User: The target is a bacterial pyridoxamine 5'-phosphate oxidase N-terminal domain-containing protein.

Target sequence: MALAVVAEDRFPMLATMDGSQPRVRPVSPVKTDGFTVYIASMRSSNKTAEIEQCAKVELCYLTKDHDQVRVTGIAEAVTEGRTRREIWDANPLLRAYLKSVDNPEFMLYVVRPTHVRFMREWALEYFDVPLE

Starting binder: SNGLTPAERADRAYVLLLQVLIEVYRRDGKDVPFEPKDLLRAARAHAEREYGEPDVLAAFDATIADDERARRVVAAVRDFVRYFVID

Predicted structure:
Amino acid sequence: MALAVVAEDRFPMLATMDGSQPRVRPVSPVKTDGFTVYIASMRSSNKTAEIEQCAKVELCYLTKDHDQVRVTGIAEAVTEGRTRREIWDANPLLRAYLKSVDNPEFMLYVVRPTHVRFMREWALEYFDVPLE
Amino acid sequence: SNGLTPAERADRAYVLLLQVLIEVYRRDGKDVPFEPKDLLRAARAHAEREYGEPDVLAAFDATIADDERARRVVAAVRDFVRYFVID
């Protein structure tokens, strides 16, 4: 199932646009709810400026068994205090590095899915995953 | 520290343990020990020198004593440094 691929791959690849140049790097989601994915980032990182100019992003998950999920979505900054605090409280590495939930470097994005595709290694084709 | 529950003391010690591991990783880069327990021992020595808090030293000792926990903690810190700190 596509949800199992998302649960297994802890470091999916995030694609962003830098003008007309695609960029990609692994990320470590700090919370995942179905196909809605929360990503913490340093405010000063290149991906922050890229997302501010183009919010369209894609995540690619790959398991050891080569099952693959692609989550096409829109990245939005999470400014709501309760959500930021919940994620902060659940993530001791963020606390160890950033020290304060109010650190201006603490940038939090939610990727809201618009389209999800799934491929098992031997299927050789993608299946659209229904979003509700 | 007065008024902290045992769970709050343990969480505080764990966060400081993680902070020390991150400090060692940033200081030494690719020269950090590969083996999880060797890295944890190096970080423990750093923590003893820089902070000297008994709770964090106990947290290191407990982590070093448990092979699976040692691997998980070091992997988590390594991945955090690689994927969150270094864009």

All structures here, and all verdicts on whether binding rises, falls or holds, are computed rather than measured.

The first variant puts aspartate in place of the binder's Pro33 and isoleucine in place of Tyr51, neither in steady contact with the target. Does it outperform the starting design?

Advisor: No, it is predicted to underperform badly. Neither new residue reaches the target, yet the binder's first helix shifts its contacts, and its Arg26 loses a hydrogen bond to target Tyr97. Any effect is presumably indirect.

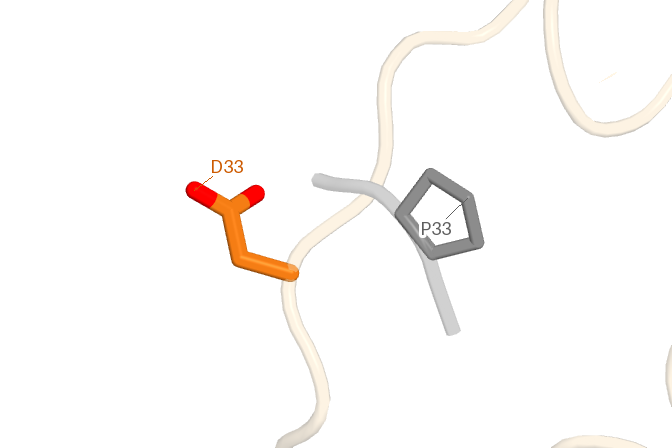
Aspartate in place of Pro33, with the old binder overlaid on the new pose; close-ups show old side chains gray, new ones orange and target residues blue, though none is near enough here. Here and below, any dashes link polar atoms that lie close in one sampled model; some don't hold up in repeat predictions, and the text doesn't count them.

User: I'm tempted to drop the variant with leucine in place of Ala76 and tyrosine in place of Phe80. Ala76 grazes target Leu93, while Phe80 rests against Leu93, Leu94 and Tyr97. Would I miss a better binder?

Advisor: No, predicted binding declines. Leu76 packs against target Leu93, but Tyr80 trades Leu94 and Tyr97 for Ser28. That lost hydrophobic contact may contribute.

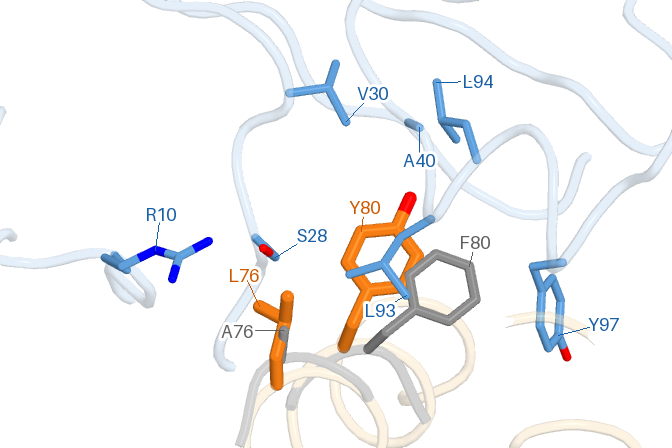
Tyrosine at 80 and leucine at 76, near target Ser28, Leu93, Leu94 and Tyr97.

User: Which way does affinity move with glutamine in place of Val15, isoleucine in place of Phe80 and aspartate in place of Tyr83? Val15 touches target Pro92, Arg95 and Ala96; Tyr83 touches Phe11 and Pro26.

Advisor: Downward, in the prediction. Gln15 hydrogen-bonds to target Arg95 and the Pro92 backbone, and Asp83 to Ser28. But Ile80 misses Leu94, Asp83 leaves Phe11 and Pro26, and binder Asp11 loses its salt bridge to Arg95. The new bonds apparently cannot repay those losses.

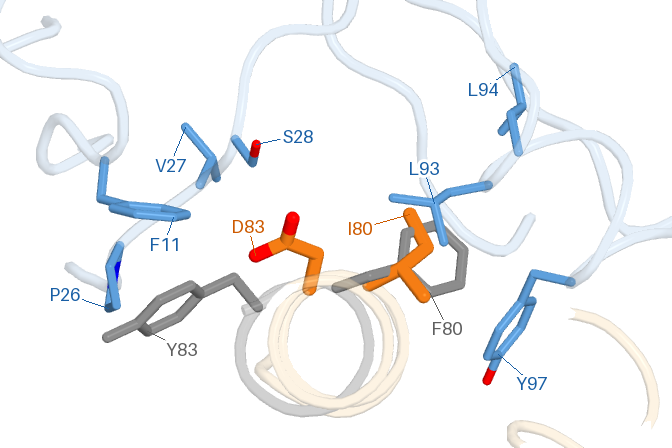
Aspartate at 83 and isoleucine at 80, near target Phe11, Pro26, Ser28 and Leu93.

User: What is the impact of glutamate in place of Leu18 and serine in place of Val77? Leu18 lies against target Pro92 and Leu93, and Val77 just brushes Leu93.

Advisor: Strongly negative, by prediction, with no reliable pose. Burying a charge against nonpolar residues is a plausible cause, though losing the valine could also matter.

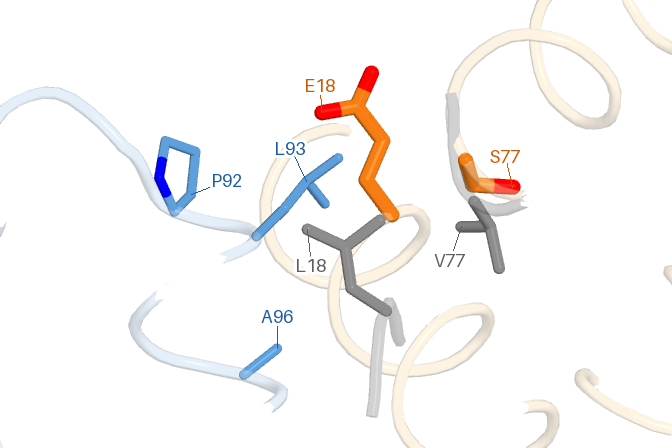
Glutamate at 18 and serine at 77, with target Pro92, Leu93 and Ala96.

User: Does methionine in place of both Gln19, which touches target Lys99, and Ala76 beat the parent?

Advisor: No, modelled performance is on par. Met19 meets target Ala96 as well as Lys99, and Met76 settles against Leu93. These flexible chains seem to fit without adding much.

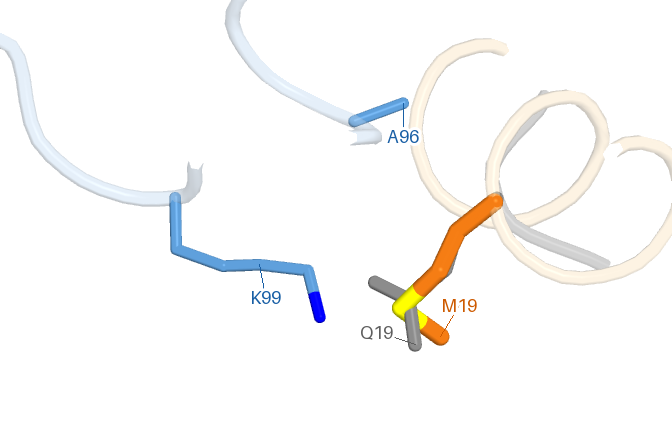
Methionine in place of Gln19, beside target Ala96 and Lys99.

User: Would I miss a better binder by skipping tyrosine in place of Asp79, which touches target Phe11, with lysine in place of Phe80?

Advisor: No, it is expected to bind about the same. Tyr79 keeps target Phe11. Lys80 leaves Leu94 and Tyr97 but lies along Phe11 and Leu93, hydrogen-bonding to Ser28 and the Pro29 backbone. Those bonds may offset the lost ring and the contacts that binder Arg26 and Asp87 give up.

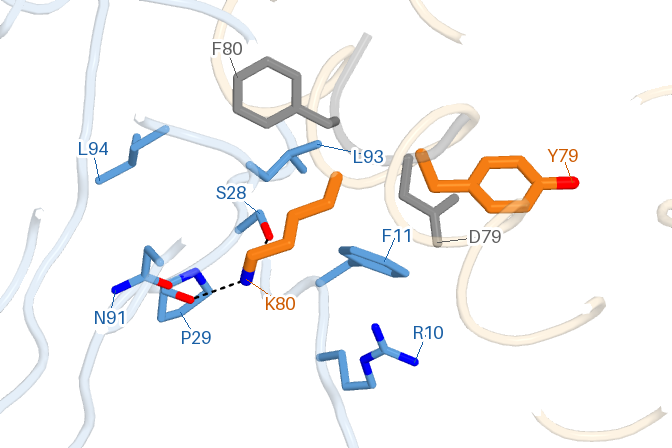
Lysine at 80 and tyrosine at 79, near target Phe11, Ser28, Pro29 and Leu93.

User: Where does affinity go with arginine in place of Gln19, next to target Lys99, and isoleucine in place of Tyr51, away from the interface?

Advisor: Upward, as modelled, so this becomes the parent. Arg19 packs along target Ala96 and Lys99 and hydrogen-bonds to the Ala96 backbone. Ile51 makes no steady contact, so arginine's reach is the likelier explanation, although the two are not separated.

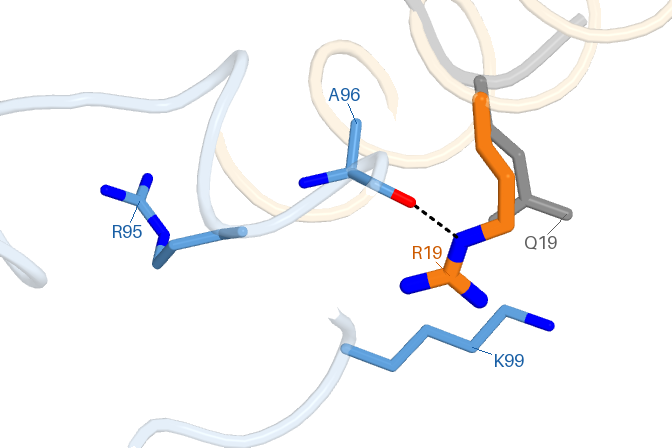
Arginine in place of Gln19, beside target Arg95, Ala96 and Lys99.

User: How about leucine in place of Val15, now against target Arg95 and Ala96, and asparagine in place of Asp79, against Phe11?

Advisor: The predicted impact is negligible. Leu15 touches target Pro92 and Ala96, and Asn79 keeps Phe11. Binder Asp11 loses its salt bridge, which suggests that bond is not indispensable.

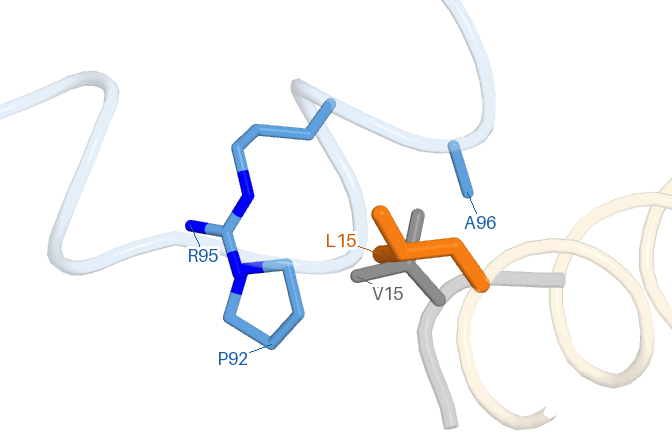
Leucine in place of Val15, with target Pro92, Arg95 and Ala96.

User: Does phenylalanine in place of Arg19, the partner of target Ala96 and Lys99, outperform the parent when paired with tyrosine in place of Val77, at the edge of Leu93?

Advisor: No, its computed binding is far weaker. Phe19 keeps only target Lys99, Tyr77 still hardly reaches Leu93, and binder Arg26 loses its bond to Tyr97. The rings seem to add bulk without useful contact.

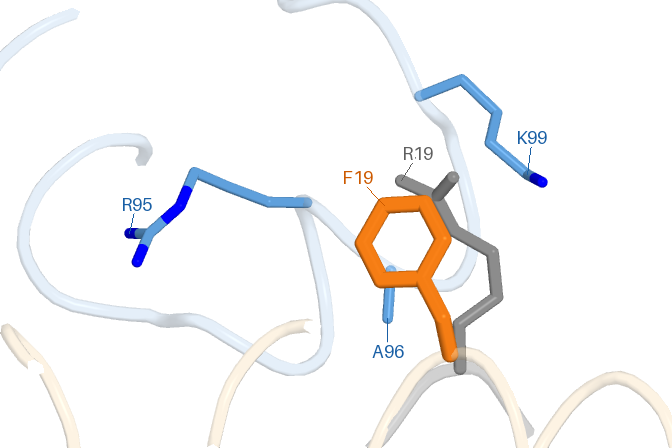
Phenylalanine in place of Arg19, near target Arg95, Ala96 and Lys99.

User: Can I drop leucine in place of Ile22, glutamine in place of Asp79 and proline in place of Phe80? Ile22 shares target Leu93 and Tyr97 with Phe80, and Asp79 touches Phe11.

Advisor: Yes, predicted binding falls sharply, and no convincing complex emerges. Proline is the main suspect, since it lacks the backbone NH that helix 4 needs, but the other mutations may contribute.

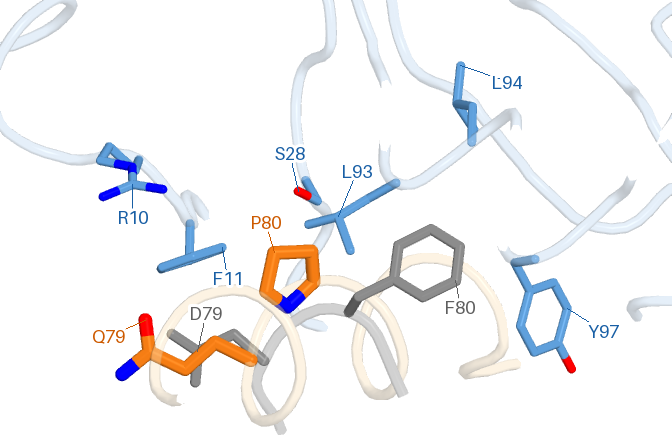
Proline at 80 and glutamine at 79, with target Phe11, Leu93, Leu94 and Tyr97.

User: Which way does affinity move with aspartate in place of Pro33 and valine in place of Thr63, both clear of the target?

Advisor: It stays put in the model, and neither gains a steady contact. Asp33 and Ile51 now coexist without apparent harm, so the contacts leave the first variant's decline unexplained.

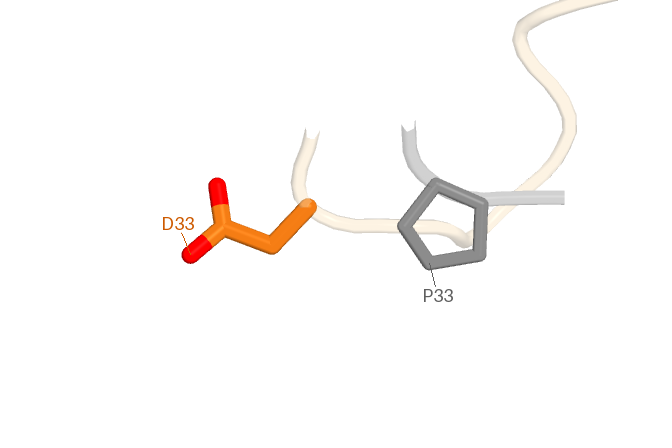
Aspartate in place of Pro33, with no target residue close enough to draw.

User: What is the effect of threonine in place of Arg19, tyrosine in place of Phe80 and phenylalanine in place of Val85? The old residues all meet the target's Leu93 to Lys99 stretch, Val85 at Tyr97.

Advisor: The prediction is strongly negative. Phe85 adds target Met42, but Thr19 scarcely reaches Ala96 and Lys99, and Tyr80 holds only Leu93. Loosening both binder helices probably outweighs the gain.

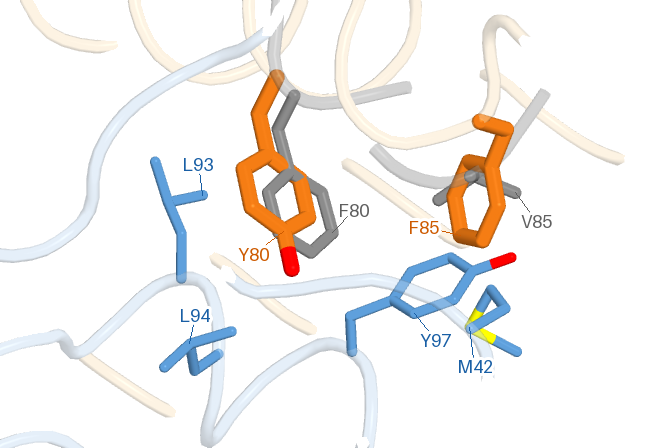
Tyrosine at 80 and phenylalanine at 85, near target Met42, Leu93, Leu94 and Tyr97.

User: Is the parent outdone by histidine in place of Asn2, valine in place of Thr63 and leucine in place of Tyr83? Only Tyr83 steadily touches the target, at Phe11 and Pro26.

Advisor: Yes, it is predicted to bind better and becomes the parent. Leu83 keeps both contacts, His2 and Val63 make none, and binder Asp87 loses a hydrogen bond to the target's Asn46 backbone. Leucine may suit this nonpolar patch and favor the helix, but its contribution is not isolated.

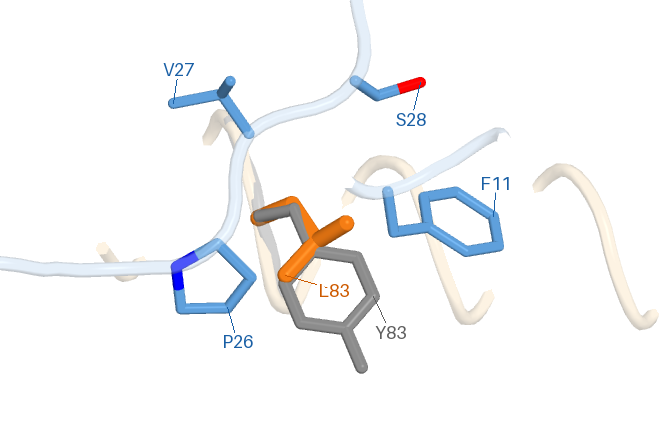
Leucine in place of Tyr83, with target Phe11, Pro26, Val27 and Ser28.

User: Would discarding alanine in place of Arg19, on target Ala96 and Lys99, with leucine in place of Phe80, on Leu93, Leu94 and Tyr97, cost me a better binder?

Advisor: No, expected binding drops steeply. Ala19 retains target Ala96 but no hydrogen bond, Leu80 misses Leu94, and binder Val85 leaves Tyr97. Both replacements probably lack reach.

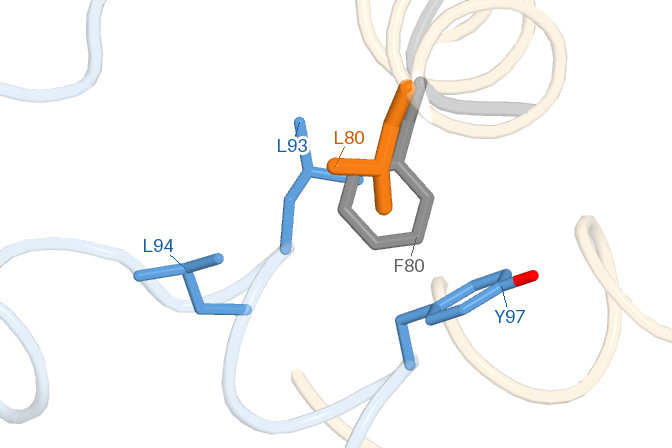
Leucine in place of Phe80, beside target Leu93, Leu94 and Tyr97.

User: Where does affinity head with valine in place of that same Arg19 and histidine in place of Ala76, which skims target Leu93?

Advisor: Far downward, by prediction, with no trustworthy pose. Valine is short and less comfortable in a helix, while histidine may crowd a nonpolar spot. Either could be responsible.

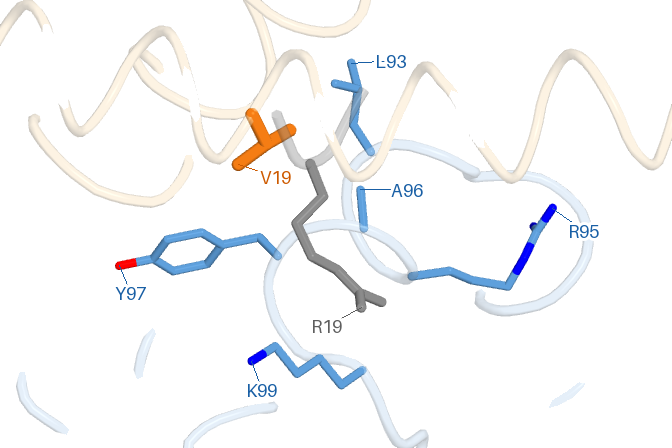
Valine in place of Arg19, overlaid on the earlier pose near target Ala96 and Lys99.

User: What is the impact of tyrosine in place of Asp11, which pairs with target Arg95, and valine in place of Ala76, near Leu93?

Advisor: Very negative, in the model. Tyr11 lies against target Pro92 and Arg95 and hydrogen-bonds to the Asp89 backbone, while Val76 only grazes Leu93. The salt bridge was lost earlier without penalty, so bulk at 11 or branching at 76 may matter more.

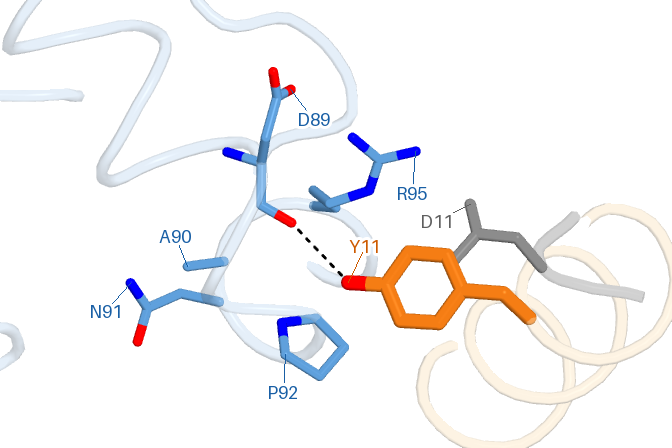
Tyrosine in place of Asp11, with target Asp89, Pro92 and Arg95.

User: Does glutamine in place of Ile22, against target Leu93 and Tyr97, beat the parent when combined with glutamate in place of Asp79, against Phe11?

Advisor: No, it is predicted to do far worse, and its placement is uncertain. Position 79 has accepted other residues, so I suspect the polar amide at 22 facing a hydrophobic surface.

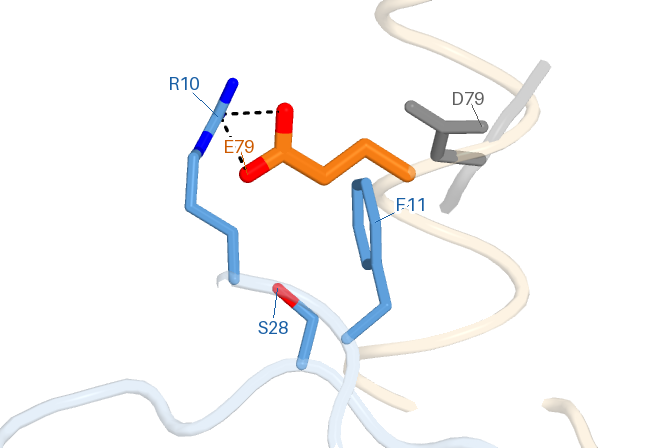
Glutamate in place of Asp79, near target Arg10, Phe11 and Ser28.

User: Would I miss an improvement by omitting glutamine in place of both Arg19 and Arg26, with asparagine in place of Asp79? The arginines hydrogen-bond to target Ala96 and Tyr97 respectively, and Asp79 touches Phe11.

Advisor: No, computed binding is about the same. Both hydrogen bonds go, and Gln26 hardly meets target Tyr97, but Gln19 still covers Ala96 and Lys99, and Asn79 keeps Phe11. Neither arginine looks essential, and relieving repulsion between Arg19 and target Lys99 may compensate.

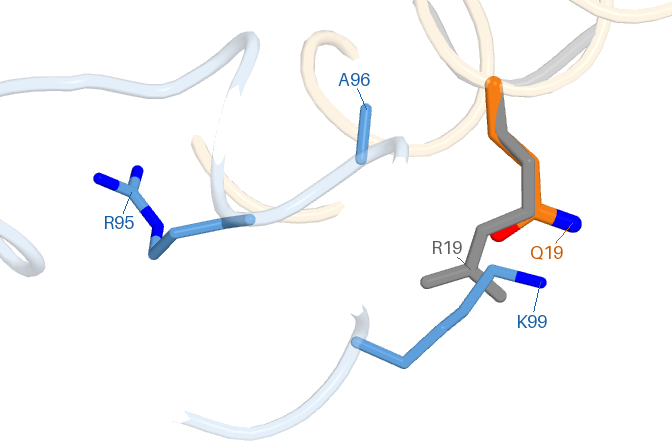
Glutamine in place of Arg19, beside target Arg95, Ala96 and Lys99.

User: Which way does affinity go with tryptophan in place of both Asp11, paired with target Arg95, and Phe80, against Leu93, Leu94 and Tyr97?

Advisor: Steeply downward, as predicted, without a dependable pose. One or both large rings may simply not fit.

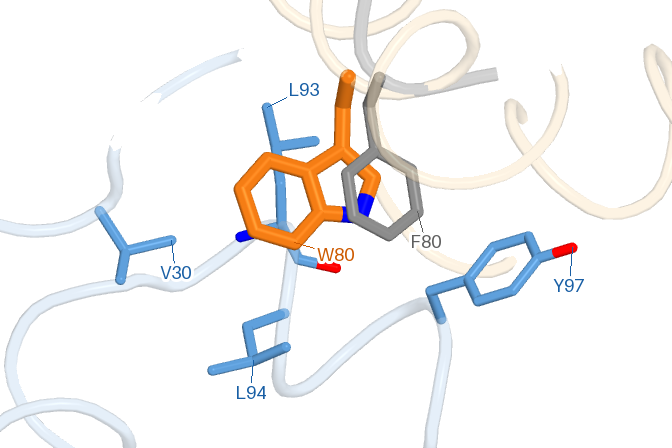
Tryptophan in place of Phe80, with target Val30, Leu93, Leu94 and Tyr97.

User: Which design comes out best, and what does this target want?

Advisor: The best carries His2, Arg19, Ile51, Val63 and Leu83. It is predicted to bind far better than the start, with a confidently modelled interface.

Final binder: SHGLTPAERADRAYVLLLRVLIEVYRRDGKDVPFEPKDLLRAARAHAEREIGEPDVLAAFDAVIADDERARRVVAAVRDFVRLFVID

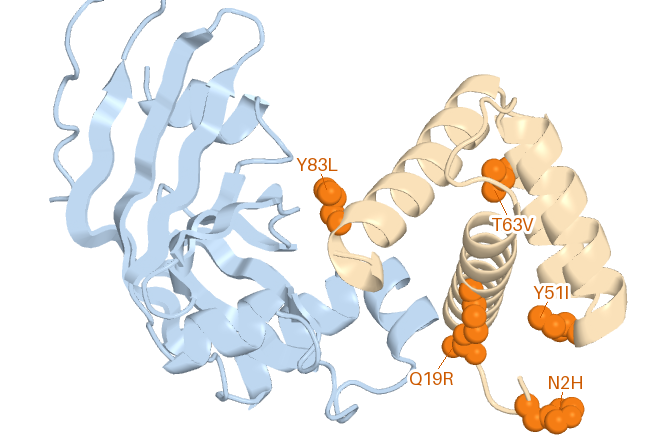
The final complex, with the target pale blue, the binder pale orange and the changed side chains as orange spheres.

The predictions favor hydrophobic side chains against the target's Pro92 to Leu98 helix: binder Tyr14, Val15, Leu18, Ile22, Phe80, Phe84 and Val85. Phe84, never varied, also reaches target Ala40 to Met42, while leucine at binder position 83 covers Phe11 and Pro26. At 80 they favor phenylalanine, with lysine tolerated alongside Tyr79.

At binder position 19 they favor a long, flexible chain along target Ala96 and Lys99, with arginine in the best design. Salt bridges from binder Asp11 to Arg95 and from Asp87 to Lys47 seem secondary, as does Arg26's bond to Tyr97, and position 79 accepts several residues.

Since mutations came in groups, the cautions are inferences: avoid polar residues at 18 and 22, short or aromatic ones at 19, large rings at 11, and proline or tryptophan at 80.